Editing a minibinder against an archaeal cyclophilin-like protein

The target is a cyclophilin TM1367-like domain-containing protein from Archaea.

Target sequence: MAGISRIPVRILLEGVGETAGELIRFWAPRTVEAVVKALPLEGKAALWPGEIYFPVSLRMGLEKAKAVVEAGTIAYWPQGSALCLFYAQTKPYSPVNPIGKITGSLEPLKKTGRGTIIKMEKTESSG

Starting minibinder: DLRMIELTFRAVRKLIKAGEPVTEEAVSREFEKKGVKKSEYEKHVRRFFRHMGGHISMLAESYRQ

Computed backbone of the complex, before any changes:
């Protein structure tokens, strides 16, 4: 079994706070699988209007990509090899693969400054 | 223009992997090699450096992995 269809994650923002999310395999199966296998992931935040993102060591192409995404989207950005956490409806610099959603508060994302260490890690399958 | 964005990132990745400086001049030369006219690429290259110039070191980190 490749894994469950929805993977709960914790998102830690060092010195700022934390929130929760879930990755959704059906949205981008190949991208989600690559991300899940690489968890835990961490990197330094970069800022873009409506989102924060951090580089990851993954090389995935476009998969069910969108040019505009809604607040609360978790996505992978192929051109920057990065994970993106959206707190507003946003048109990123180039298309992203939606891979999940923020299930907790978006407020910690809005308070995150450039260079903040962002960590994403899998939680227990029950929660 | 997604095509121009794609070509710009390809040029940037090529320069980073080759250990070359990522500058407007270097990226412009990559467009010239592909036969793309200056009038067509100039605004896209300028836009990339305006918005992504401060992110190039992060891109380099991603691309070297």

Every structure and every effect on binding described here comes from computer prediction, not from measurement.

Q: The first mutant combines Glu61Val and Ser62Gln in the binder's third helix. Glu61 grazes target Pro55, while Ser62 makes hydrogen bonds to target Arg59 and the backbone of target Gly80. How does it compare with the starting design?

A: Predicted affinity decreases sharply, and the binder cannot be placed reliably on the target. Glutamine may be too long for the space serine occupies, though the lost charge at position 61 could also matter. The starting design remains the running best.

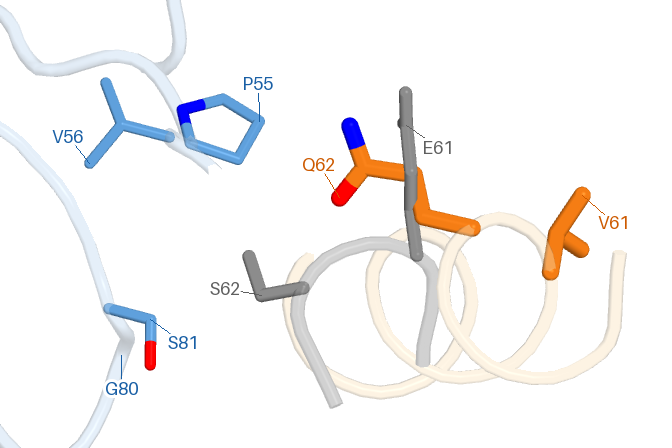
Ser62Gln and Glu61Val overlaid on the earlier pose near target Pro55, Val56, Gly80 and Ser81, with old side chains gray, new ones orange and target residues blue. Here and below, any dashes link polar atoms that lie close in one sampled model; the text follows the consensus of the predictions, so the two can differ.

Q: Binder His55, in the third helix, rests against target Tyr53 and hydrogen-bonds to it. What happens when His55Ile accompanies Ser62Gln?

A: The modelled interaction gets weaker, and neither edit is kept. Ile55 contacts target Tyr53 and Trp77, but its side chain cannot hydrogen-bond. Gln62 bonds to the backbone of target Val56 and leans on target Ser81. Meanwhile, binder Met58 loses target Tyr53, and binder Gln65 loses target Ser57. The new contacts apparently fail to make up for the old ones.

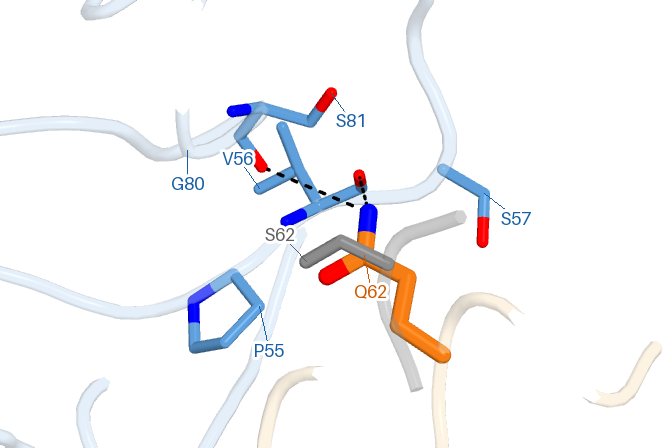
Ser62Gln beside target Pro55, Val56, Ser57, Gly80 and Ser81.

Q: In the binder's first helix, Arg13 hydrogen-bonds to target Gln79. What does Arg13Leu do?

A: This edit is predicted to weaken binding greatly, leaving no trustworthy model of the complex, and it is dropped. Leucine has neither arginine's reach nor its hydrogen-bond donors, which suggests that the polar link to the target loop is important.

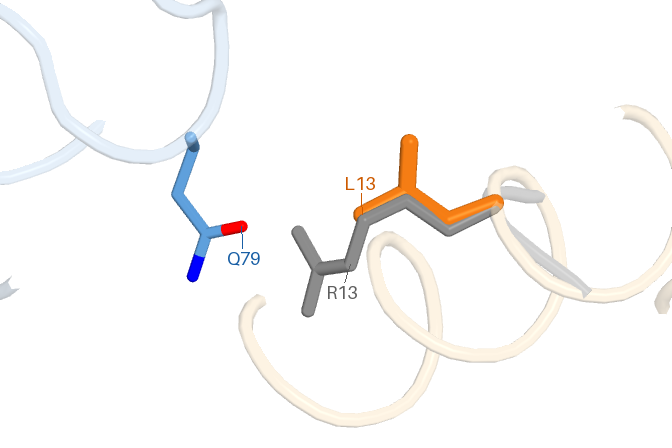
Arg13Leu overlaid on the earlier pose, next to target Gln79.

Q: One helical turn away, binder Phe9 lies against target Trp77, Gln79 and Tyr93. How does Phe9Thr fare?

A: Predicted affinity decreases steeply, with no dependable bound arrangement, so Phe9 stays. A small, polar threonine probably cannot cover the aromatic surface that the phenyl ring does, and its branching also suits a helix less well.

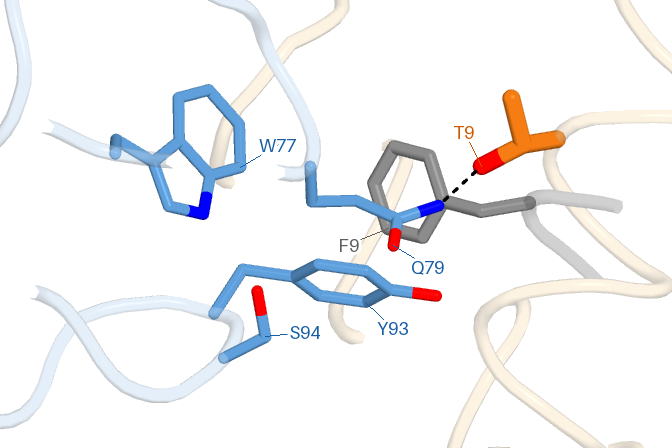
Phe9Thr among target Trp77, Gln79, Tyr93 and Ser94.

Q: Binder Glu6, also in the first helix, hydrogen-bonds to target Gln79. What follows from pairing Glu6Leu with Phe9Ser?

A: The modelled interaction gets much weaker, the binder's placement is uncertain, and the mutant is discarded. Losing the ring at position 9 could be explanation enough, given the threonine result, so little can be learned here about Leu6.

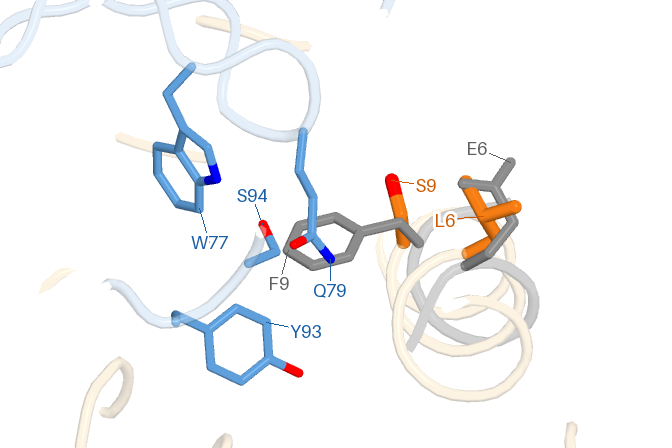
Phe9Ser and Glu6Leu with target Trp77, Gln79, Tyr93 and Ser94.

Q: In the binder's third helix, His44 only brushes target Tyr93, whereas Met52 nestles among target Trp48, Trp77 and Tyr93. What is the effect of His44Glu with Met52Tyr?

A: The pair is predicted to weaken binding severely and is not kept. No reliable complex emerges. A rigid tyrosine may fit poorly where flexible methionine adapts to the surrounding rings, but the new charge at position 44 cannot be ruled out.

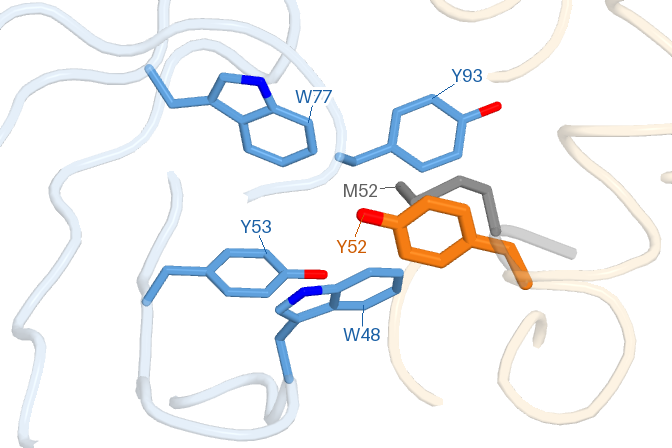
Met52Tyr among target Trp48, Tyr53, Trp77 and Tyr93.

Q: Binder His51, in the same helix, sits against target Trp48 and Tyr93. How does His51Glu compare with the running best?

A: Predicted affinity increases, and this mutant becomes the running best. Glu51 keeps the contact with target Tyr93 but not Trp48, and binder Gln65 lets go of target Ser57. These contacts do not explain the gain. One possibility is that glutamate steadies the helix by pairing with binder Arg47, a turn away.

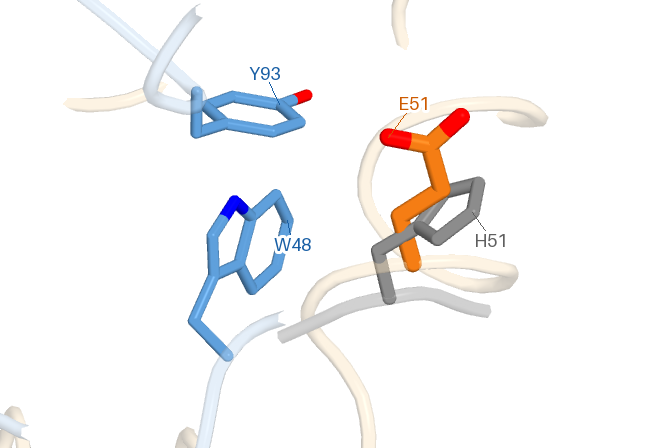
His51Glu beside target Trp48 and Tyr93.

Q: With Glu51 in place, binder Phe48 in the third helix lies against target Tyr93 and makes a backbone hydrogen bond to it. Binder Glu6 still bonds to target Gln79. What do Glu6Ser and Phe48Trp do together?

A: The modelled interaction gets weaker, so both are dropped. Ser6 hardly reaches target Gln79, and binder Trp48 contacts target Tyr93 without the backbone bond. Binder Arg47 loses its hold on that tyrosine, although binder Leu59 and Ser62 gain contacts with target Gly80 and Pro55, respectively. Either the bulkier ring or the shorter side chain at position 6 could be responsible.

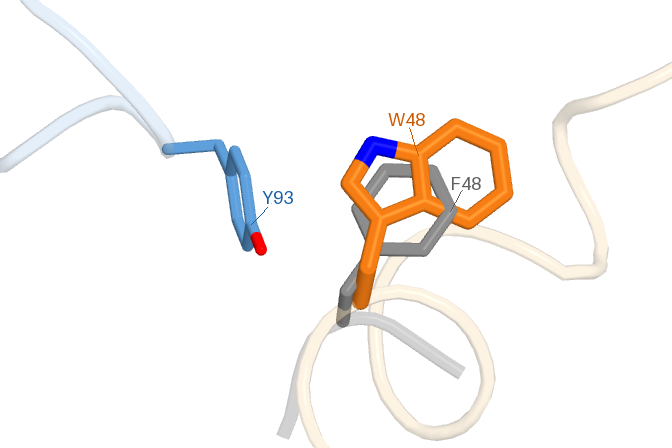
Phe48Trp next to target Tyr93.

Q: Binder Arg10, in the first helix, has no lasting contact with the target, while binder Ser62 hydrogen-bonds to the backbone of target Gly80. What comes of Arg10Gln with Ser62Gly?

A: The pair is predicted to strengthen binding, and both edits join the running best. Gly62 only skims target Pro55, Val56 and Ser81, but binder Met58 now meets target Lys44, and binder Leu59 and Tyr63 settle against target Gly80. Removing the side chain may let the helix sit closer, though Gln10 could contribute indirectly.

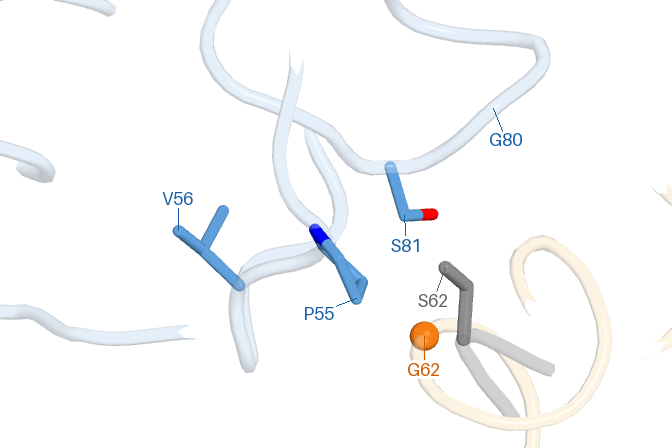
Ser62Gly near target Pro55, Val56, Gly80 and Ser81.

Q: In this running best, binder Glu51 touches target Trp48 and Tyr93, and binder Gly62 lightly meets the surface around target Pro55. How does a mutant with Glu51Val and Gly62Val fare?

A: Predicted affinity decreases greatly, and neither valine is retained. Val51 touches the same rings, Val62 presses on target Pro55, and binder Met58 regains target Tyr53. However, backbone hydrogen bonds vanish between binder Phe48 and target Tyr93, and between binder His55 and target Leu47. Bulk at position 62 may shift the helix, and losing the favorable glutamate may add to the cost.

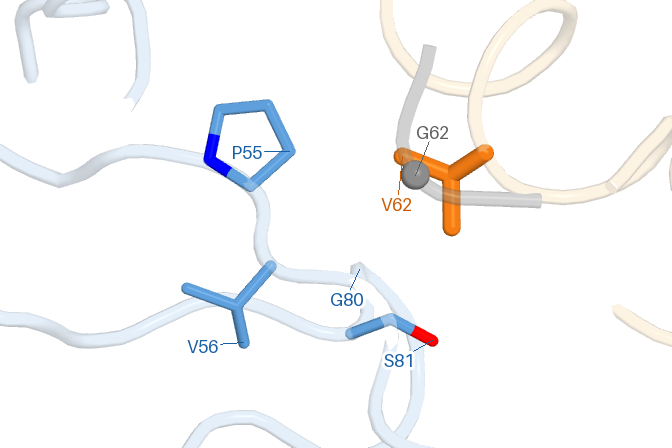
Gly62Val near target Pro55, Val56, Gly80 and Ser81.

Q: Binder Tyr63, near the end of the third helix, covers target Gln79 and Gly80 and hydrogen-bonds to the Gln79 backbone. Binder Phe48 still engages target Tyr93. What happens with Phe48His and Tyr63Ala?

A: The modelled interaction gets far weaker, with no convincing placement of the binder, and the running best stands. Alanine removes a whole ring, and histidine is smaller and more polar than phenylalanine. Packing could therefore suffer at either site or both.

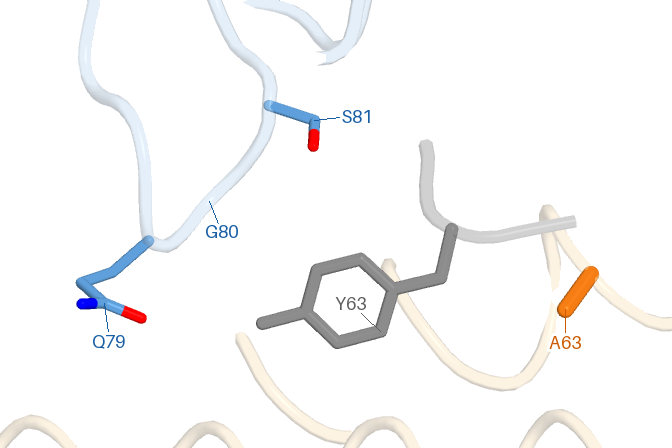
Tyr63Ala overlaid on the earlier pose, by target Gln79, Gly80 and Ser81.

Q: Binder Met58, in the third helix, stretches across target Lys44, Ala46 and Pro55. What results from Met58Thr together with Tyr63Phe, at the ring facing target Gln79 and Gly80?

A: Predicted affinity increases, and both edits are carried forward. Thr58 retains target Ala46 and Pro55, while Phe63 retains target Gly80 without the hydrogen bond to Gln79. Binder Ile5 gains target Ser94, and binder Arg13 now contacts target Arg59 and bonds to target Ser81. Binder Phe48 loses its backbone bond, and binder Gln65 its contact with target Ser57. The trimmer side chains may let the first helix seat better, but neither edit can be credited alone.

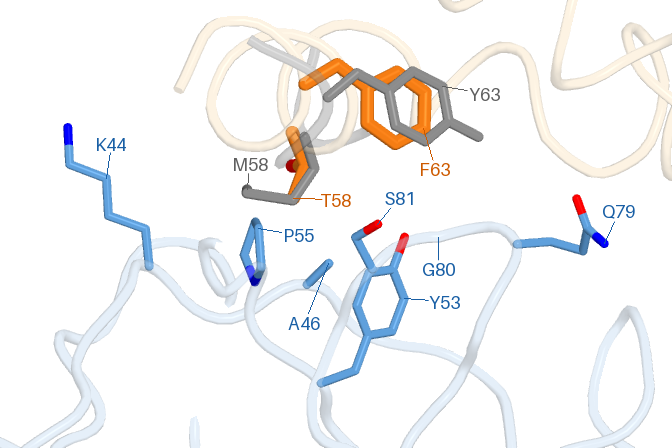
Met58Thr and Tyr63Phe with target Lys44, Ala46, Tyr53, Pro55, Gln79, Gly80 and Ser81.

Q: Binder Phe48 continues to rest on target Tyr93. What does Phe48Tyr, which adds only a hydroxyl group, do by itself?

A: It is predicted to weaken binding greatly, so Phe48 stays. Tyr48 makes only glancing contact with target Tyr93. The hydroxyl may lack room or a hydrogen-bond partner, displacing the ring. Together with the tryptophan and histidine mutants, this suggests that being aromatic is not enough here.

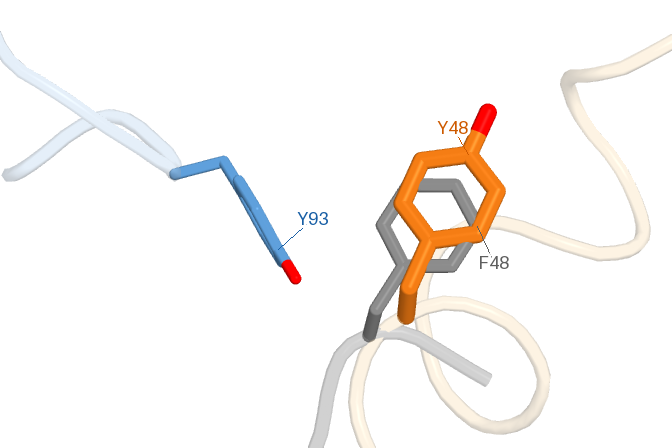
Phe48Tyr beside target Tyr93.

Q: Binder Glu6 now merely grazes target Gln79, while binder Met52 remains among target Trp48, Trp77 and Tyr93. What is the outcome of Glu6Ser with Met52Ile?

A: The modelled interaction gets weaker, and the mutant is set aside. Ser6 keeps the faint contact, and binder Gln65 regains target Ser57. Ile52 touches target Trp48 and Tyr93 but misses Trp77. The shorter reach of branched isoleucine is the likelier cause, although the two edits are not separated.

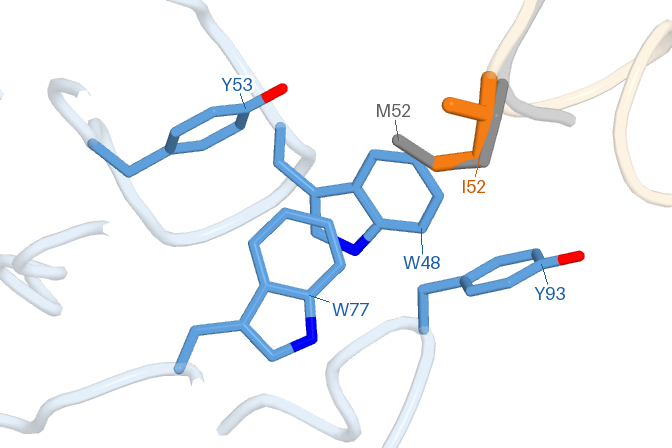
Met52Ile among target Trp48, Tyr53, Trp77 and Tyr93.

Q: What does Glu6Gln do alone, replacing the acid at the edge of target Gln79 with an amide?

A: Predicted affinity is essentially unchanged, and the running best keeps Glu6. Gln6 lightly touches target Leu62 and Gln79, and binder Phe48 recovers its backbone bond to target Tyr93. The negative charge at position 6 seems dispensable in this design.

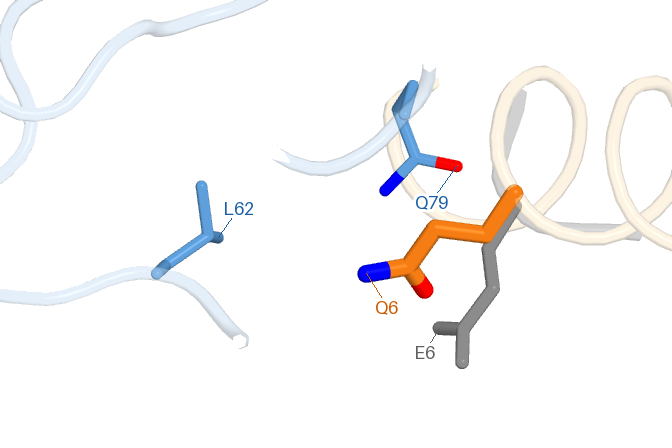
Glu6Gln near target Leu62 and Gln79.

Q: Binder Phe48 lies on target Tyr93, and binder Glu61 now brushes target Lys44. How does Phe48Met with Glu61Asp compare?

A: Predicted affinity decreases sharply, no bound arrangement can be trusted, and both edits are dropped. Methionine lacks the flat face of phenylalanine, a plausible cause given the other mutants at position 48. Aspartate also favors helices less than glutamate does and may share the blame.

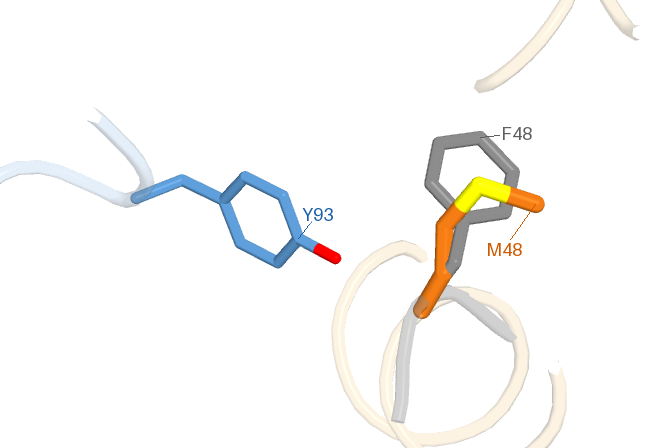
Phe48Met overlaid on the earlier pose, next to target Tyr93.

Q: Binder Ser57, in the third helix, makes no persistent contact with the target. What happens when Ser57Pro is combined with Glu6Gln, beside target Gln79?

A: The modelled interaction stays about as strong, and the running best is unchanged. Gln6 again skims target Leu62 and Gln79, and Pro57 forms no lasting contact. Proline often disrupts helices, and the contacts do not show why it is tolerated here.

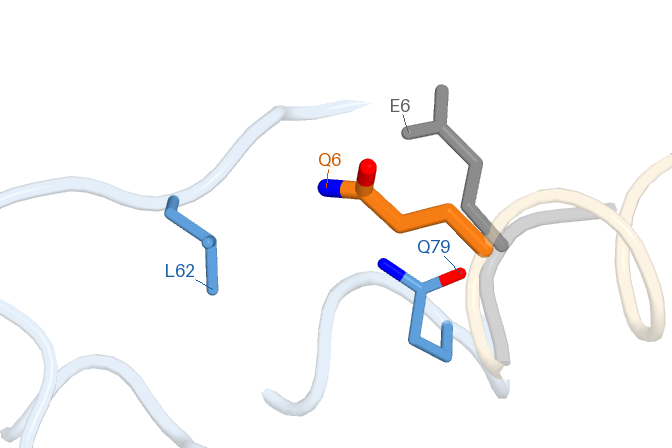
Glu6Gln with target Leu62 and Gln79.

The overall best design carries Arg10Gln, His51Glu, Met58Thr, Ser62Gly and Tyr63Phe. Its predicted affinity is far higher than that of the starting design, and its interface is modelled with confidence.

Final sequence: DLRMIELTFQAVRKLIKAGEPVTEEAVSREFEKKGVKKSEYEKHVRRFFREMGGHISTLAEGFRQ

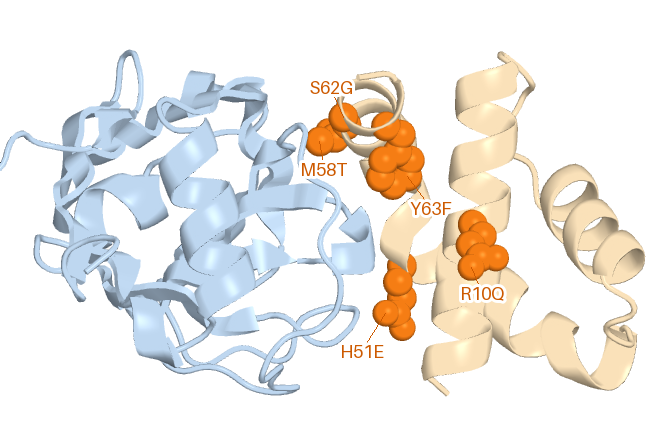
The whole final complex, with the target pale blue, the binder pale orange and side chains that differ from the start as orange spheres.

The predictions favor a binder that covers the target's aromatic patch of Trp48, Trp77 and Tyr93 with well-fitted nonpolar side chains: phenylalanine at binder positions 9 and 48 and, on less direct evidence, flexible methionine at 52. Beside these, glutamate is preferred to histidine at 51. A long hydrogen-bond donor, binder Arg13, reaches target Gln79 and Ser81, while binder His55 bonds to target Tyr53.

Toward the end of the third helix, paired edits point to compact residues facing target Pro55, namely threonine at 58 and glycine at 62, with binder Leu59 and Phe63 lying over target Gly80. Binder position 6 accepts glutamine as readily as glutamate. The predictions most clearly disfavor a small polar residue at 9, leucine at 13 and even an added hydroxyl at 48. Less directly, they argue against tyrosine or isoleucine at 52, bulk at 62 and removal of the ring at 63.